Substitutions in a minibinder against a DUF5611 family protein

The target was a DUF5611 family protein from a Thermoplasmatota archaeon.

Target sequence: MGKQRYDVKRGHFENIEGEKLKELMDETFHEVKEEEEKLIVDKDGAISHLEVWTEGRTGLWIDLEMNKDVGDDVAMETISKWNDFLEEATGFTAKERKKRAKKNAKEEG

Starting binder sequence: QLSIAEILFRYFQTGVDPFPAIDEEFFERMIRLMKKYLGEELTEEFKKEYKAYKKKKAEEEEEQ

In silico complex, binder last:
């Protein structure tokens, strides 16, 4: 999958500042580790590797590798958790994030 | 050969449409799963986008 940057909604960074991002990830994923200001998950459902870090107060970086060899139910649970996590972390819904990602891709290209 | 996980992560994570890689049988399985795990709102939005994609493809074929 690779690296993806998500915008953080104006005024929302307070919800992930300091230890709050790790607390949110602990509620969402298993065995969250922290190394050099990155939060790391090493196998959770359809996720084989996940790194999360912030960029200032406006960006959230995700570096994601998927596990293709899981059943459909495991995959869907992972996607549901991931959408919930990102909405809480960024303040944007899945629909809003997709729209913004499409806009950002055009501006870089 | 894309999995449901890959298709849906791409759909939600990027602005790239997954629809060319999805046949009707696969789409119906995806809709059942999305309804169960992601809820009605996201499912209906995905269905709406797929329907629009199919309509566009049909119009392109008529213009040939």

All structures and outcomes below were computational predictions, not laboratory measurements.

Round 1 introduced F12D and L33P into the starting design, the initial template. Following these substitutions, the complex showed severely impaired predicted binding. Binder F12, in helix 1, had rested against target I79, and binder L33, in helix 2, against target D72 and M76. The variant could not be placed reliably on the target. A charge at a hydrophobic contact and a proline within a helix were both plausible causes.

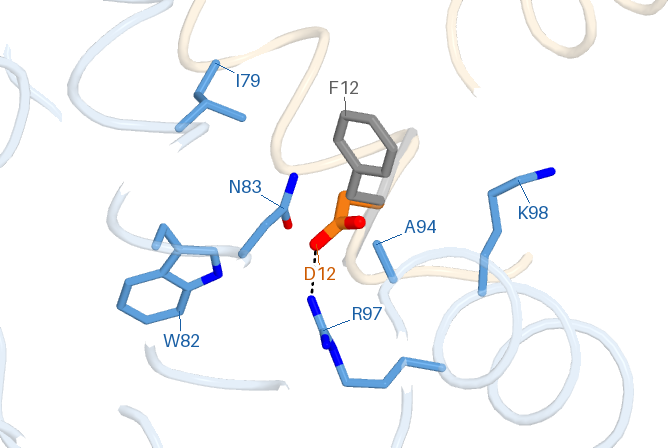
F12D is shown near target I79, W82 and A94, with the old side chain gray, the new one orange and target residues blue. The close-ups each come from a single predicted structure, whose polar contacts are dashed; only those that persist from model to model count as bonds in the text.

In round 2, Y11E with M34I was predicted to be detrimental to binding. In helix 1, E11 kept the tyrosine's contact with target K98 and added a salt bridge, but neighboring binder F12 lost its packing against target I79. Position 34, in helix 2, only grazed target M76 with either side chain. The new charge pair may not have repaid the lost packing, although neither substitution was tested alone.

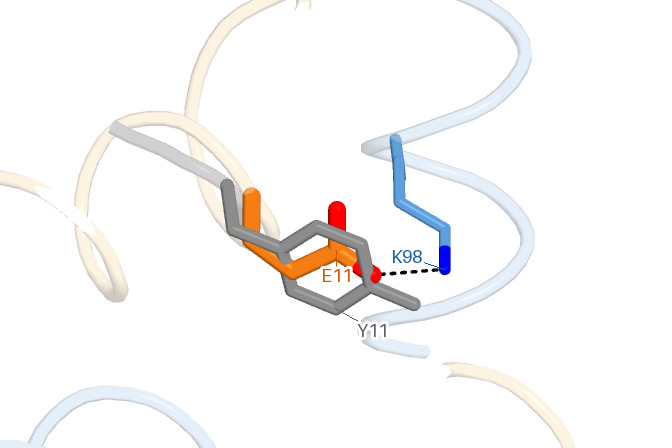
Y11E is shown with target K98.

In round 3, modeled binding after L8T was on par with that of the template, which was left unchanged. Like leucine, threonine at this helix 1 position lay against target M76 and I79. Binder F9 also reached target M1, and binder Q13 hydrogen-bonded to target W82. The smaller, more polar residue was apparently tolerated because the original contacts survived.

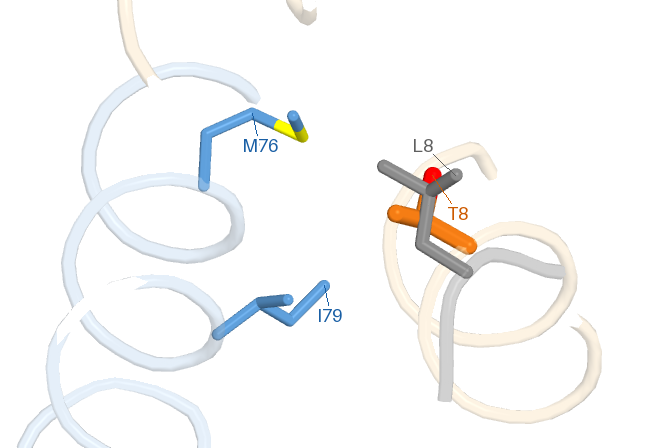
L8T is shown with target M76 and I79.

In round 4, modeling suggested that, with Y11D and Y37N, the binder lost much of its affinity. Binder Y37, in helix 2, had hydrogen-bonded to target D73 and lain across D73, M76 and E77, whereas asparagine reached only M76. Binder F9 also lost contact with target T78. A new salt bridge from binder D11 to target K98 evidently did not compensate for removing both aromatic rings.

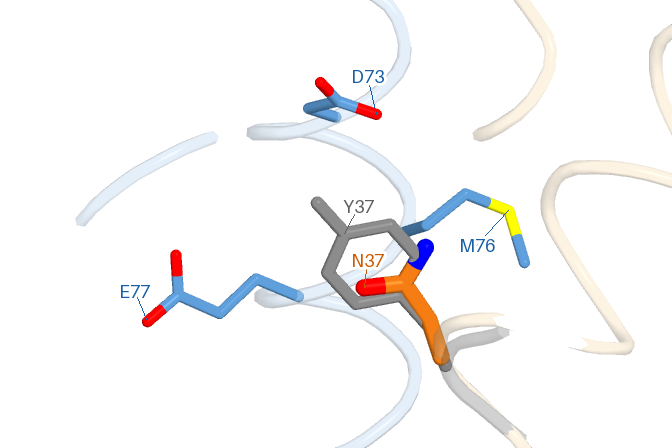
Y37N is shown with target D73, M76 and E77.

In round 5, the Y37T variant's affinity was estimated to be lower than that of the template. Threonine likewise kept only target M76, and binder F9 again parted from target T78. New polar links formed elsewhere, from binder Q13, D17 and K36 to target N83, K102 and D73, respectively, but did not make up the loss. This single substitution suggested that the tyrosine's reach and hydrogen bond mattered.

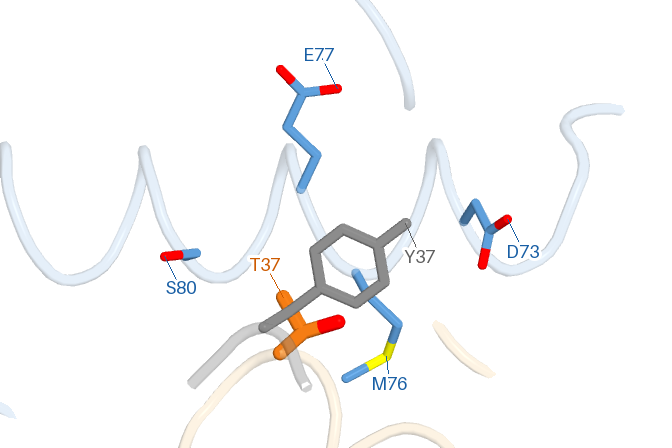
Y37T is shown with target D73, M76, E77 and S80.

In round 6, following A5L and F9M in helix 1, the complex showed improved predicted binding. Binder A5 had only brushed target A46, M66, A75 and I79, whereas leucine nestled against all of them and K68. Binder M9 kept the phenylalanine's contacts with target M66 and W82, gave up L64, T78 and I79, and added M1. Better filling of the hydrophobic patch around position 5 was a likely explanation, but the two contributions were not separated. The variant became the template.

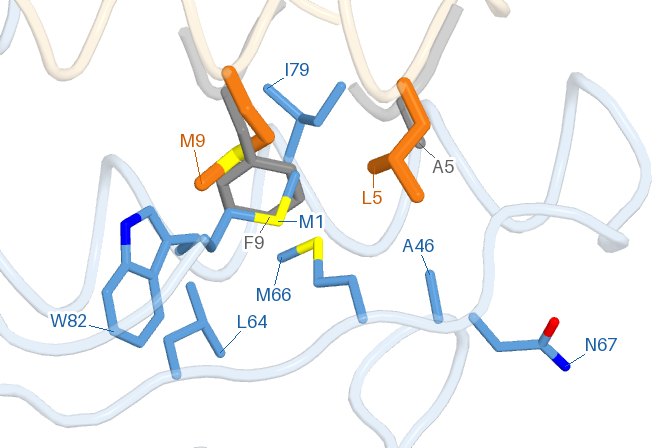
A5L and F9M are shown with target M1, A46, M66, I79 and W82.

In round 7, Y11W with F26M was computed to be beneficial for binding. Binder W11 lay against target K98, as tyrosine had, and binder E41, in helix 3, gained a salt bridge to target K95. Position 26, in helix 2, made no lasting target contact before or after. The broader ring may have covered the lysine's aliphatic stem better, though an indirect effect of M26 remained possible. Both substitutions were carried forward.

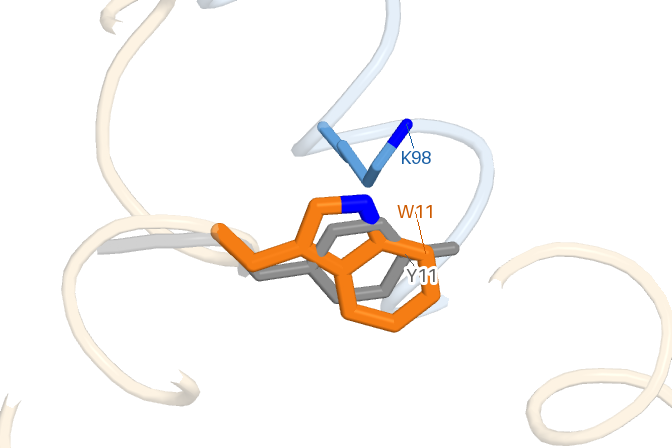
Y11W is shown with target K98.

In round 8, predicted binding after Q13E was better than that of the template. This helix 1 residue kept its backbone hydrogen bond with target Q4, and now also leaned on and hydrogen-bonded to target Y6 and formed a salt bridge with target R97. Glutamate is nearly the size of glutamine, so the gain probably came from a negative charge suited to the nearby hydroxyl and guanidinium groups. Q13E joined the template.

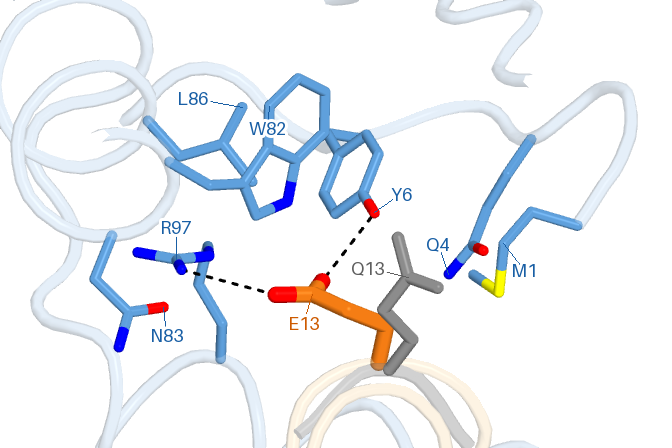
Q13E is shown with target Q4, Y6 and R97.

In round 9, modeling suggested that, with E6S and E13L, the binder lost affinity. Binder L13 touched target M1 in place of Q4, Y6 and R97, and binder M9 lost target W82. Also in helix 1, S6 scarcely reached target K68, against which glutamate had rested. Loss of the polar network at position 13 was consistent with round 8, although the shorter residue at position 6 may have contributed.

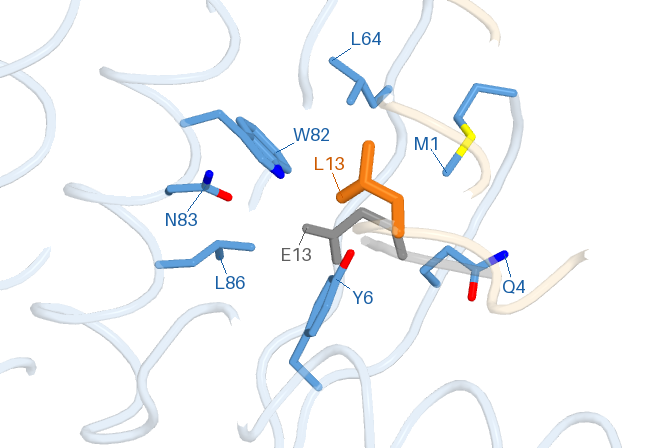
E13L is shown with target M1, Q4, Y6 and W82.

In round 10, K35R in helix 2 had a neutral influence on predicted binding and was not kept. Neither side chain engaged the target consistently, and the exchange preserved the positive charge.

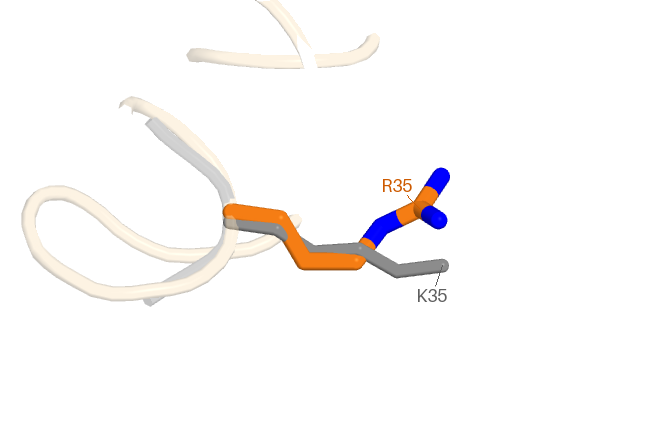
K35R is shown, with no target residue near enough to draw.

In round 11, following F12M and L33V, the complex showed impaired binding in the model. Binder F12 had contacted target I79 and A94 in this template, whereas methionine kept I79 and exchanged A94 for N83. Binder V33 retained target M76 but no longer reached D72. Either the missing ring or the shorter valine, which is also less suited to helices, could have been responsible.

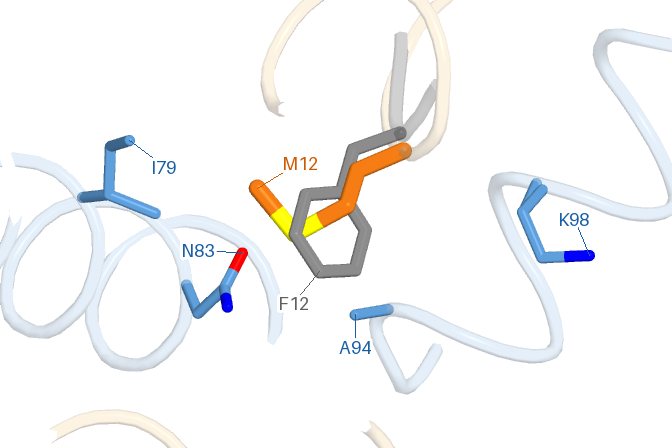
F12M is shown with target I79, N83, A94 and K98.

In round 12, F12W was predicted to be strongly detrimental to binding. Tryptophan kept target I79 and A94 and added N83 and K98, while binder E6 gained a salt bridge to target K68. These contacts did not explain the loss, though the indole may have been too bulky to sit without strain.

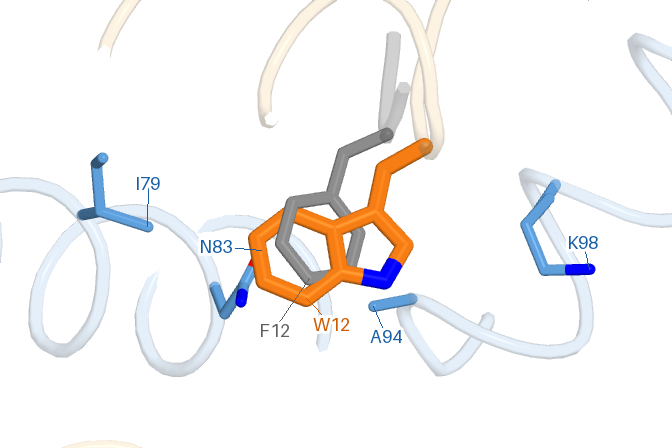
F12W is shown with target I79, N83, A94 and K98.

In round 13, computed binding after V16E was comparable to that of the template, and valine was retained. This loop position had no stable contact with the target in either form, so the added charge presumably found no partner there.

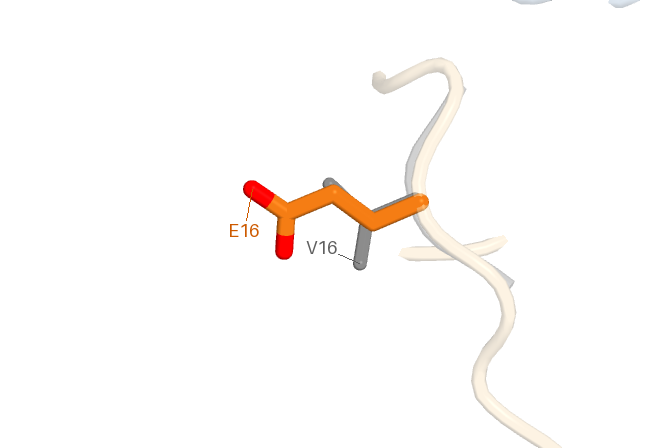
V16E is shown, with no target residue near enough to draw.

In round 14, modeling suggested that, with F12L and E45D, the binder retained its affinity. Binder L12 only skimmed target I79, A94 and nearby residues. In helix 3, the salt bridge from position 45 moved from target K98 to K95, against which binder E41 now also rested. Either a smaller hydrophobic residue sufficed at position 12, or the helix 3 changes offset its looser fit. Neither substitution was adopted.

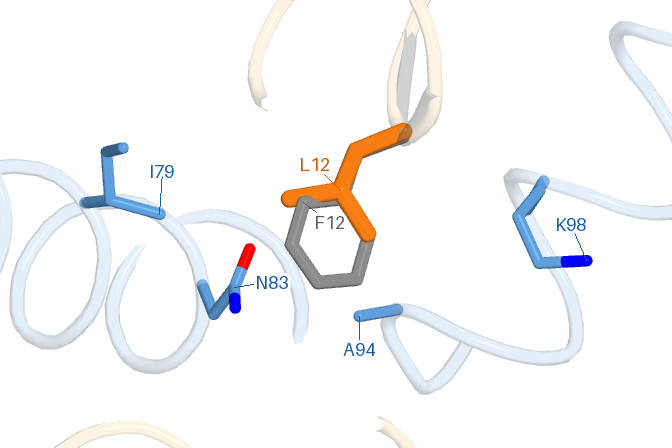
F12L is shown with target I79, N83, A94 and K98.

In round 15, the affinity of the variant carrying L5V and E6W was estimated to be lower than that of the template. Binder V5 kept target M66 and A75 but fell short of A46 and I79. Binder W6 remained against target K68, now joined by binder S3, but lacked glutamate's complementary charge. An underfilled patch at position 5 would agree with round 6, although the tryptophan may have shared the cost.

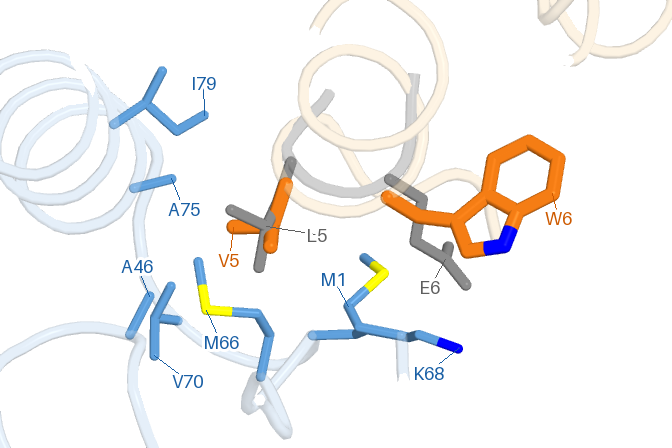
L5V and E6W are shown with target A46, M66, K68, A75 and I79.

In round 16, E13K with R29Q disfavored binding in the prediction. Binder K13 touched target Q4 and hydrogen-bonded to the backbone of target M1, but lost Y6 and R97, the latter of which would be expected to repel it. In helix 2, Q29 replaced a salt bridge to target D72 with a hydrogen bond. Binder L5 also lost target A46, and binder E45 its bridge to target K98. Removal of complementary charges at either substituted position could have accounted for the result.

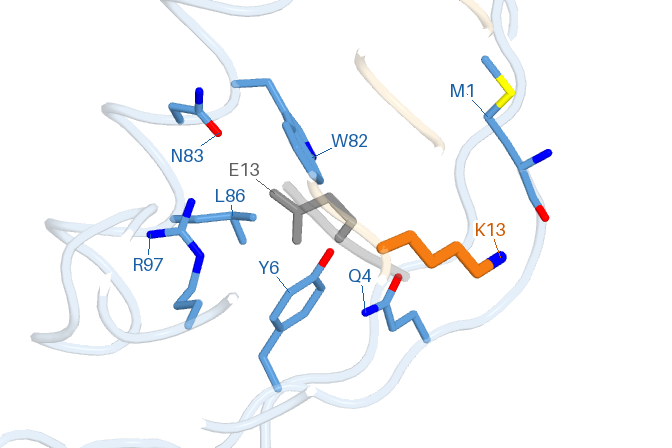
E13K is shown with target M1, Q4, Y6 and R97.

The best design overall was the round 8 template, carrying A5L, F9M, Y11W, Q13E and F26M. Its predicted binding was far better than that of the starting design, and its interface was modeled with confidence.

Final binder sequence: QLSILEILMRWFETGVDPFPAIDEEMFERMIRLMKKYLGEELTEEFKKEYKAYKKKKAEEEEEQ

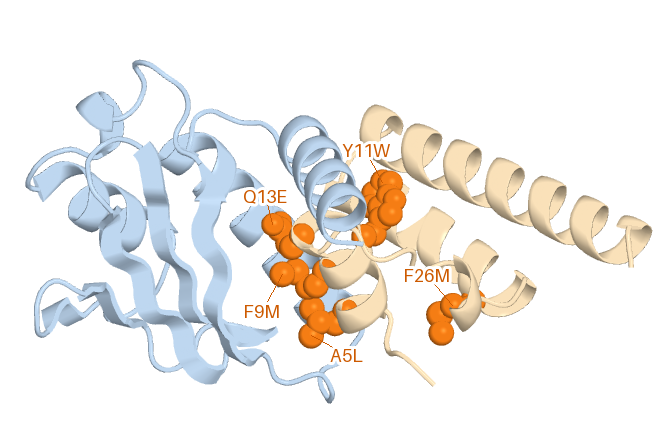
The whole final complex is shown with the target pale blue, the binder pale orange and side chains that differ from the start as orange spheres.

Overall, the predictions favored a hydrophobic center, with binder L5 filling the patch of target A46, M66, A75 and I79, binder M9 against target M1, M66 and W82, and binder L8, L33 and L38 around target M76. They also favored phenylalanine at position 12 beside target I79 and A94, a large aromatic residue at 11 against target K98, and tyrosine at 37 reaching target D73. Complementary charges surrounded this center. The best supported was binder E13 with target Y6 and R97, accompanied by binder R29 with target D72 and the helix 3 glutamates with target K95 and K98.

The predictions argued most directly against tryptophan at binder position 12 and a short polar residue at 37. From paired substitutions only, they also disfavored acidic residues at 11 or 12, leucine or lysine at 13, valine at 5, and proline or valine at 33. Added contacts and salt bridges did not in themselves ensure better predicted binding.